An asparagine in the C-terminal loop of the target, a bacterial IclR-ED domain-containing protein, marks one edge of the site considered here. Beside it lie short strands bearing both greasy and polar side chains. The binder is a nanobody, numbered sequentially along its chain rather than by an antibody scheme. All structures and binding effects are computed, and none is measured.

Target: MKLSYIEDLIDDHGQITLGYMSPVGCVAIANDESNSLAMLKQRPGESLQQLLERLDCAIASAVEDGEYLDEINPH

Starting binder: EVQLVESGGGLVQAGGSLGLSCSASGLVGLIFEMGWYRQAPGKQREFVARINIAFNIKYADTVKGRFTISRDNAKNTVYLQMNSLKPEDTAVYYCSSKLIGGEEYWGQGTLVTVSS

This is the structural model for those sequences.
């Protein structure tokens, strides 16, 4: 398993948050020093590893394409 | 859309305490970061405190040790406990929220007046 965007984010002083957030459920959230880049919610049947891999892809979309994925707060 | 409503402002004597709250409503599940700013008459709006969903907190130096920020993620509510108030804390206090991609929302503000 390779999480290169997560690694690069942390090296650039960003953070990831993984955990249970009532009432939403288990979330995976990534932020840089200023803004959140991705806000994911664990899907039914999704493993923690799969969730982290999705977070890595979501960070890639944010930093490369400016496309921010938020599964927690609908727009 | 997110709507922020502050409450708890009022008149208090120097050395006293006051608690503010701010609730978010609308189509929102979990706000990444919530915070407080304030604006005194004739001055620019200044940062007071912020707290993110993982409870990482930052305070302005001028309030550190006197103010405490907290949040209730289930209610999308942020609180500011202000102790040892000084006349220079007099301002309109604004609640802020920050969503994905840096999108910010602001409340209408609540006035705090600290008399000497």
């Amino acid at each position: 398993m390779k999480l290169s965007y997560i690694e690069d984010l942390i090296d650039d002083h960003g953070q990831i948050t993984l955990g249970y957030m009532s009432p939403v459920g288990c979330v995976a959230i990534a932020n840089d020093e200023s803004n959140s880049l991705a806000m994911l919610k664990q899907r039914p049947g999704e493993s923690l590893q799969q969730l982290l891999e999705r977070l890595d892809c979501a960070i890639a979309s944010a930093v490369e394409d400016g496309e921010y994925l938020d599964e927690i707060n609908p727009h | 859309e997110v709507q922020l409503v502050e409450s708890g402002g009022g008149l208090v004597q120097a050395g006293g305490s006051l608690g503010l709250s701010c609730s978010a409503s609308g189509l929102v599940g979990l706000i990444f970061e919530m915070g407080w700013y304030r604006q005194a008459p004739g001055k620019q709006r200044e940062f007071v405190a912020r707290i993110n969903i993982a409870f990482n907190i930052k305070y302005a130096d001028t309030v550190k040790g006197r103010f405490t920020i907290s949040r209730d993620n289930a209610k999308n509510t942020v609180y500011l406990q202000m102790n040892s108030l000084k006349p220079e804390d007099t301002a309109v206090y604004y609640c802020s929220s920050k969503l994905i991609g840096g999108e910010e929302y602001w409340g209408q503000g609540t006035l705090v007046t600290v008399s000497s």

The binder's CDR1 hydrogen-bonds to that asparagine, target N73, through the backbone of G29 and L30, and sets F32 against the strands. CDR2 contributes I53, while CDR3 runs alongside target S34 to A38 using K98, I100 and G101. Every mutation below is in the binder, and each mutant is compared with the working design, the best so far.

We begin with L27Y+I31G in CDR1, where L27 grazes target P74 and I31 grazes target N73. The pair is expected to lower affinity, and the mutant cannot be placed reliably. Such faint contacts hardly explain the loss, though glycine may loosen the loop.

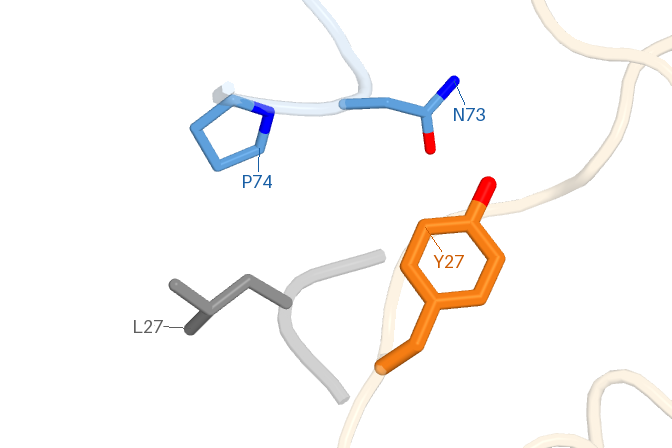
L27Y overlaid on the earlier pose near target N73 and P74, with the old side chain gray, the new one orange and the target blue. Each close-up shows one of several predicted models, with close polar atoms joined by dashes; some don't hold up in repeat predictions, and the text doesn't count them.

In I53L+I100F, the old I53 rests on target T17 and I29, and I100 on target S36 to A38 and Y68 to D70. The predicted effect is detrimental, leaving the binding mode uncertain. Both replacements remain hydrophobic, so shape may matter at one or both positions.

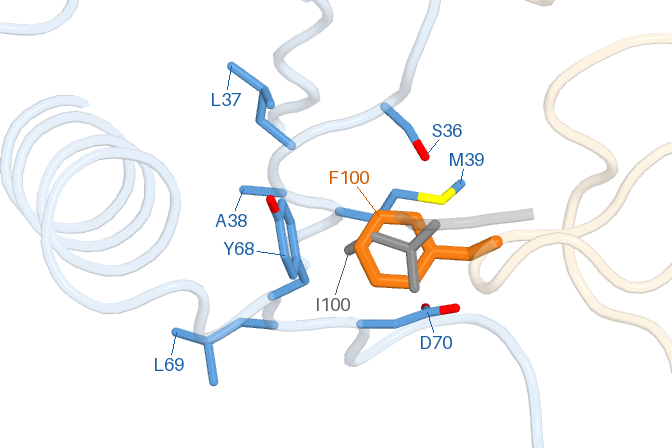
I100F beside target S36 to M39 and Y68 to D70.

L30R+I31N+F32I rewrites the middle of CDR1, where L30 bonds to target N73, I31 brushes it, and F32 covers target I29, N31, S36 and M39. This probably lowers affinity sharply, and no dependable complex emerges. The added charge and the lost ring are both plausible causes.

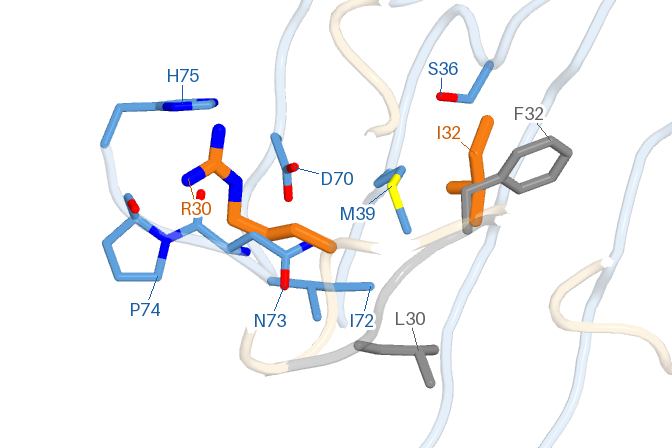
L30R and F32I overlaid on the earlier pose near target S36, M39 and I72 to H75.

G29R adds a side chain where glycine offers only a backbone bond to target N73. It is expected to raise affinity and joins the working design. R29 keeps the bond and lies against target I72 and P74, while binder L30 also reaches I72. Arginine's long aliphatic stem probably helps cover this nonpolar surface.

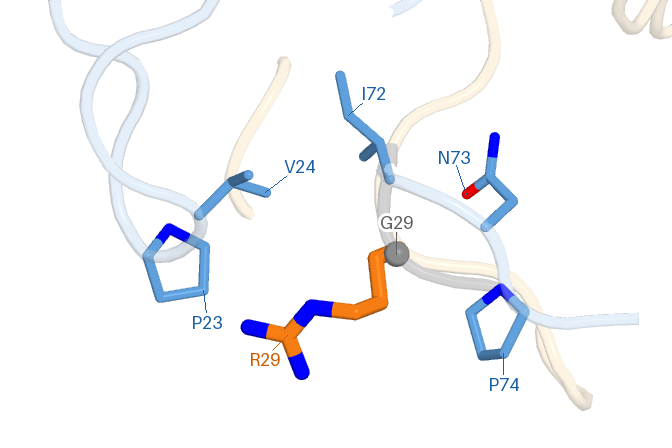
G29R with target P23, V24 and I72 to P74.

R29G+F32L+K98Q alters that arginine, the ring on target I29, N31 and S36, and a lysine hydrogen-bonded to target N35 and the S34 backbone. The computed effect is strongly detrimental, with no trustworthy pose. The starting binder docks with G29, so the other mutations likely contribute.

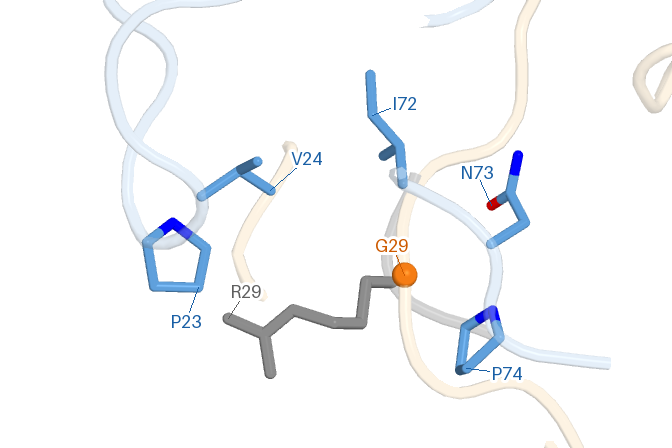
R29G with target P23, V24 and I72 to P74.

F32T+K98S+I100Y replaces the same ring and lysine, plus the isoleucine spanning target S36 to M39 and Y68 to D70. It probably lowers affinity greatly, and the docking is unresolved. Threonine and serine may be too short, or tyrosine too large.

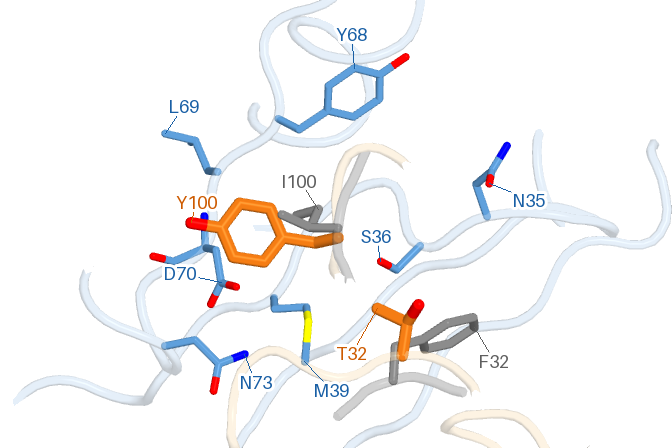
I100Y and F32T overlaid on the earlier pose near target N35, S36, M39 and Y68 to D70.

L27F changes a leucine now resting on target H75. It is expected to leave affinity roughly intact and is not adopted. The ring only skims target P74, suggesting that this peripheral contact contributes little.

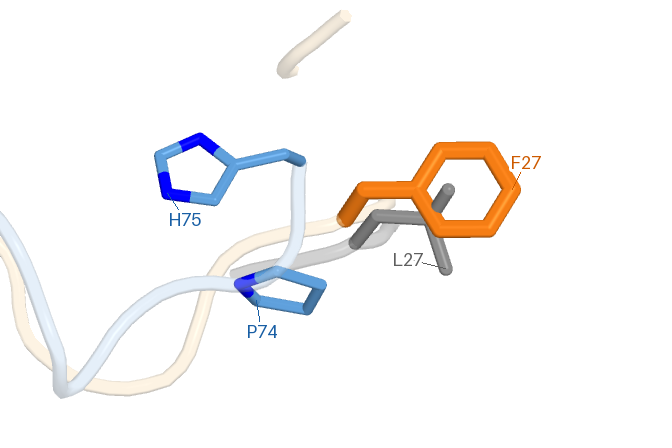
L27F near target P74 and H75.

L27F+N56H+I100V combines that change with mutations at N56, which hydrogen-bonds to target Q15, and I100, which lies across target S36 to M39 and Y68 to D70. The predicted effect is detrimental. F27 grazes target N73, H56 retains the Q15 bond, and V100 loses target L69 but makes a backbone bond to target S36. These modest shifts identify no clear cause.

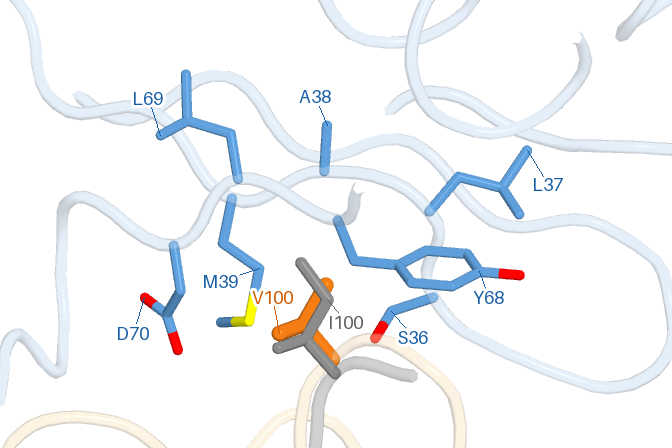
I100V beside target S36 to M39 and Y68 to D70.

R29G+L30G removes the side chains touching target I72 and P74 (R29) and target M39 and I72 (L30). This probably lowers affinity severely, and no convincing pose remains. Glycines could still bond to target N73, but they offer little to pack with and likely make CDR1 floppy.

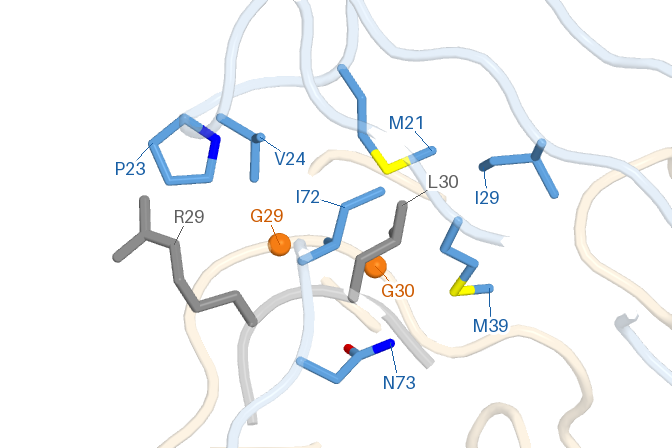
L30G and R29G near target M21, M39, I72 and N73.

L30F enlarges only the leucine on target M39 and I72. It is expected to lower affinity greatly, and the complex becomes uncertain. A rigid ring probably fits poorly where leucine sits, showing that hydrophobicity alone is insufficient.

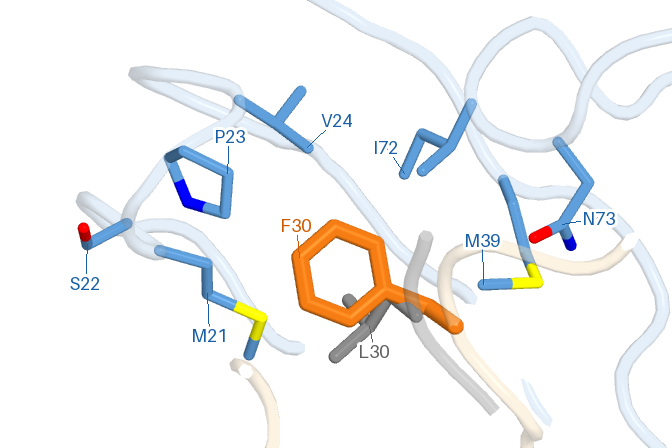
L30F near target M21 to V24, M39, I72 and N73.

In I53V+L99F, the old I53 contacts target T17, M21 and I29, whereas L99 in CDR3 just brushes target S36. The modelled effect is favorable, and both mutations are carried forward. V53 keeps M21 and I29, binder A54 takes over T17, and F99 leans on target N73. Binder L27 also meets target P74. The smaller valine may let CDR2 settle closer, or the ring may add useful contact.

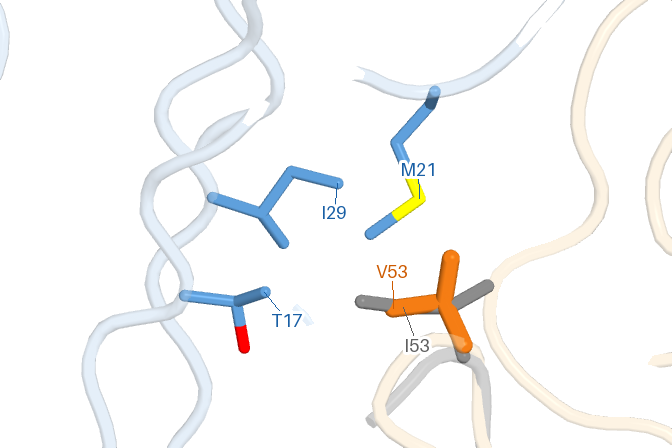
I53V with target T17, M21 and I29.

F99L takes that ring off target N73. It probably does not alter affinity appreciably, so the working design keeps F99. Leucine again merely brushes target S36, and binder I100 loses a backbone bond to that serine. Since neither change seems costly, I53V is the likelier source of the preceding gain.

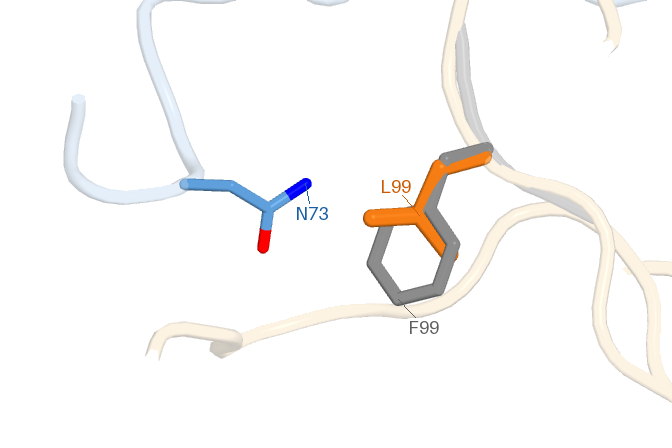
F99L near target N73.

V53W replaces the valine on target M21 and I29. It is expected to lower affinity drastically, and no reliable pose is found. The indole is probably too bulky for a spot that suits valine.

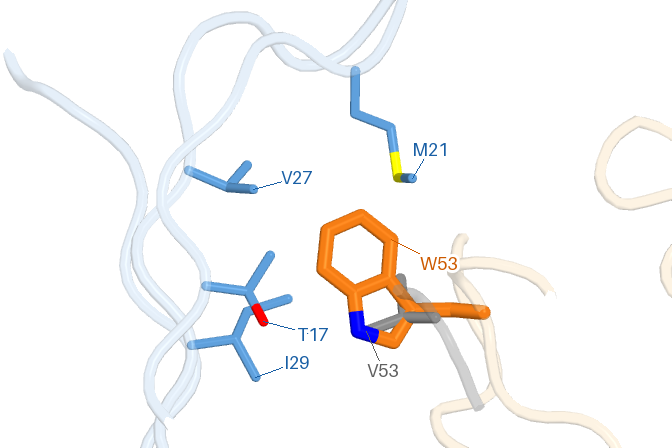
V53W among target T17, M21, V27 and I29.

R29N+I100V+E103R spans two loops. R29 touches target I72 and bonds to N73, but lies near the like-charged target K41. I100 covers target S36 to M39, Y68 and D70, and E103 has no lasting contact. The predicted effect is favorable, and all three enter the working design. N29 keeps the I72 and N73 contacts and adds a hydrogen bond to the I72 backbone. V100 holds target L37, A38, Y68, D70 and the S36 backbone bond, while R103 stays uninvolved. Trading repulsion for a hydrogen bond is a plausible explanation, though no mutation is isolated.

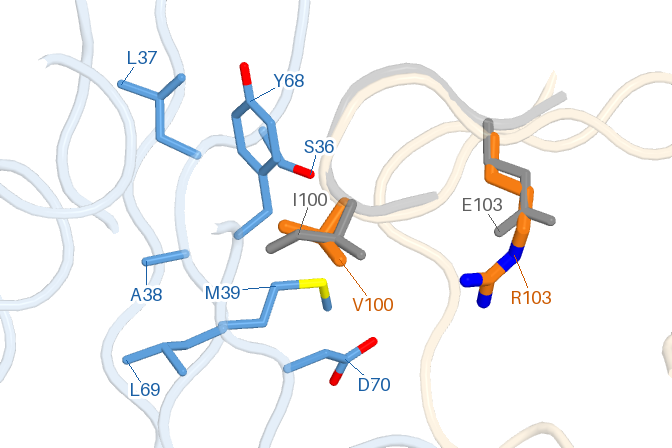
I100V and E103R, shown with target S36 to M39 and Y68 to D70.

F32S removes the ring from target I29, N31, S36 and M39. It probably lowers affinity by a wide margin. Serine hydrogen-bonds to S36 but abandons the rest, and a small polar group apparently cannot replace broad aromatic packing.

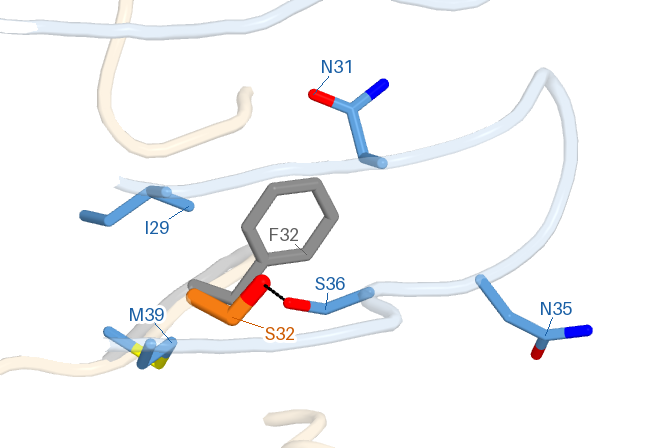
F32S with target I29, N31, N35, S36 and M39.

N52R lengthens a CDR2 residue that only grazes target Q15 and N31. It is expected to leave affinity about the same and is set aside. R52 bonds to the target E33 backbone, but binder L30, V53 and A54 lose target M21's neighbor M39, M21 itself and T17, respectively. The gain and losses may cancel.

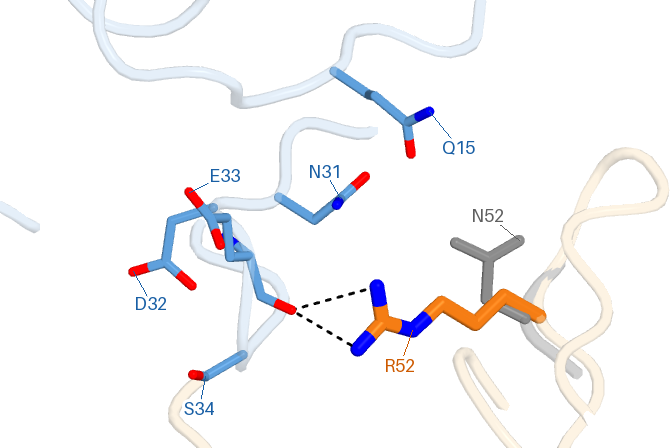
N52R near target Q15 and N31 to S34.

L30I+F99A+V100F changes the leucine on target M21, M39 and I72, the ring on target N73, and the valine on target L37, A38, Y68 and D70. The computed effect is strongly detrimental. I30 adds target V24 and F100 spreads more widely, but A99 leaves N73, binder F32 loses target M39, and the backbone bonds from binder residues 100 and 101 to target S36 disappear. The bulky F100 may pry CDR3 away, although it is not tested alone.

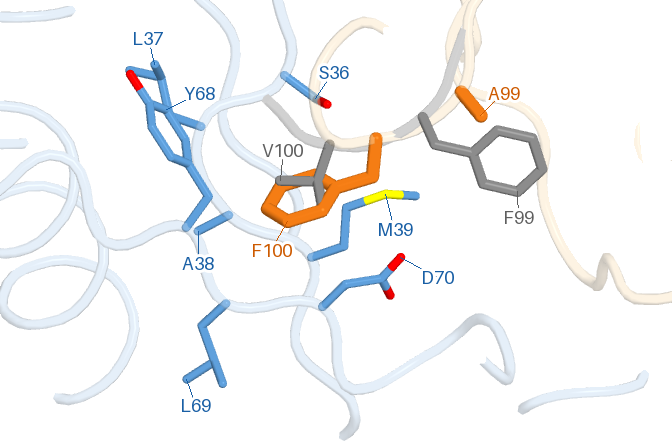
V100F and F99A with target S36 to M39 and Y68 to D70.

V53N+V100I changes the valines on target M21 and I29 and on target L37, A38, Y68 and D70. It probably lowers affinity markedly. N53 makes only glancing contact and binder F32 slips off target I29, while I100 packs broadly but lacks the S36 backbone bond. Earlier working designs carry I100, so a polar amide facing greasy residues is the stronger suspect.

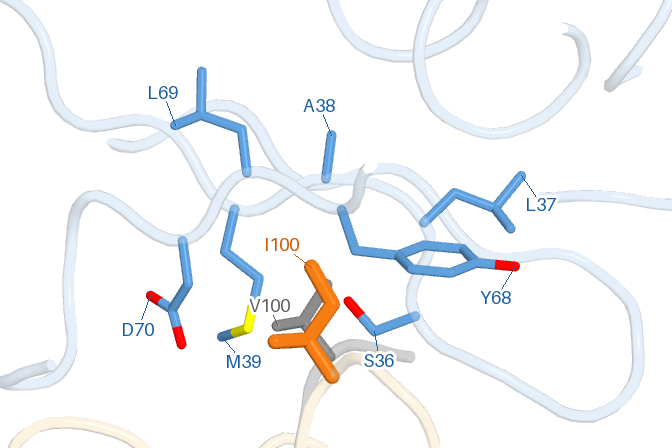
V100I beside target S36 to M39 and Y68 to D70.

L30V+F32M alters the leucine on target M21, M39 and I72 and the ring on target I29, N31, S36 and M39. It is expected to lower affinity greatly. V30 keeps the same partners, but M32 misses target I29 and binder V100 loses target L37. A shorter branch and a flexible chain may fill this area less snugly.

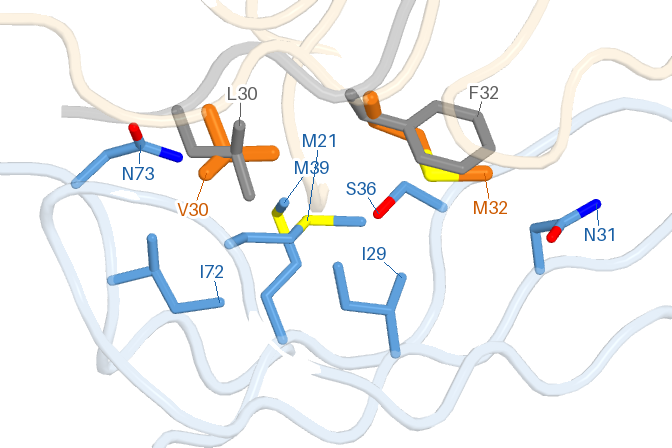
L30V and F32M with target M21, I29, N31, S36, M39, I72 and N73.

The best design overall is the starting binder with G29N+I53V+L99F+I100V+E103R. It has a confidently modelled interface and is predicted to bind far better than the start.

Final binder: EVQLVESGGGLVQAGGSLGLSCSASGLVNLIFEMGWYRQAPGKQREFVARINVAFNIKYADTVKGRFTISRDNAKNTVYLQMNSLKPEDTAVYYCSSKFVGGREYWGQGTLVTVSS

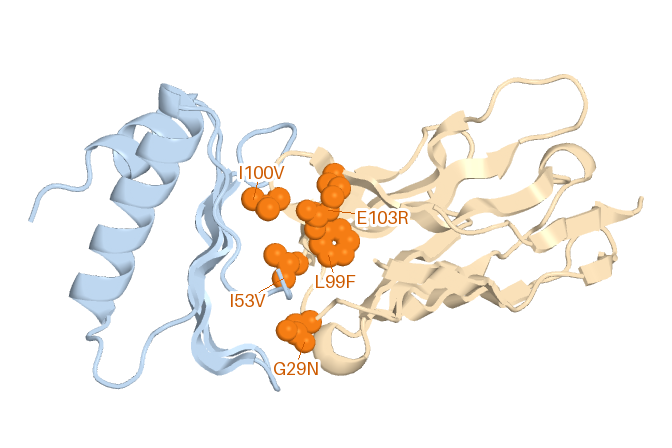
The whole final complex, with the target pale blue, the binder pale orange and side chains that differ from the start as orange spheres.

The predictions favor a close hydrophobic fit over target M21, I29, M39 and I72, supplied by leucine at binder position 30, phenylalanine at 32 and a small branched residue, preferably valine, at 53. Every mutant that replaces L30 or F32 fares much worse.

Around that patch, they favor hydrogen bonds. Binder N29 and L30 hold the target's I72 and N73 loop, while V100 and G101 bond to target S36. Position 100 suits valine or isoleucine. Binder K98 and N56 bond to target S34 and Q15, though neither is tested alone, and positions 27, 52 and 99 each tolerate a substitution.

The predictions argue against large rings at binder positions 30 and 53, and less directly at 100. They also disfavor a small polar residue at 32 and, in combined mutants, a polar one at 53 or added glycines in CDR1. Extra contact appears useful only when the central packing and backbone bonds survive.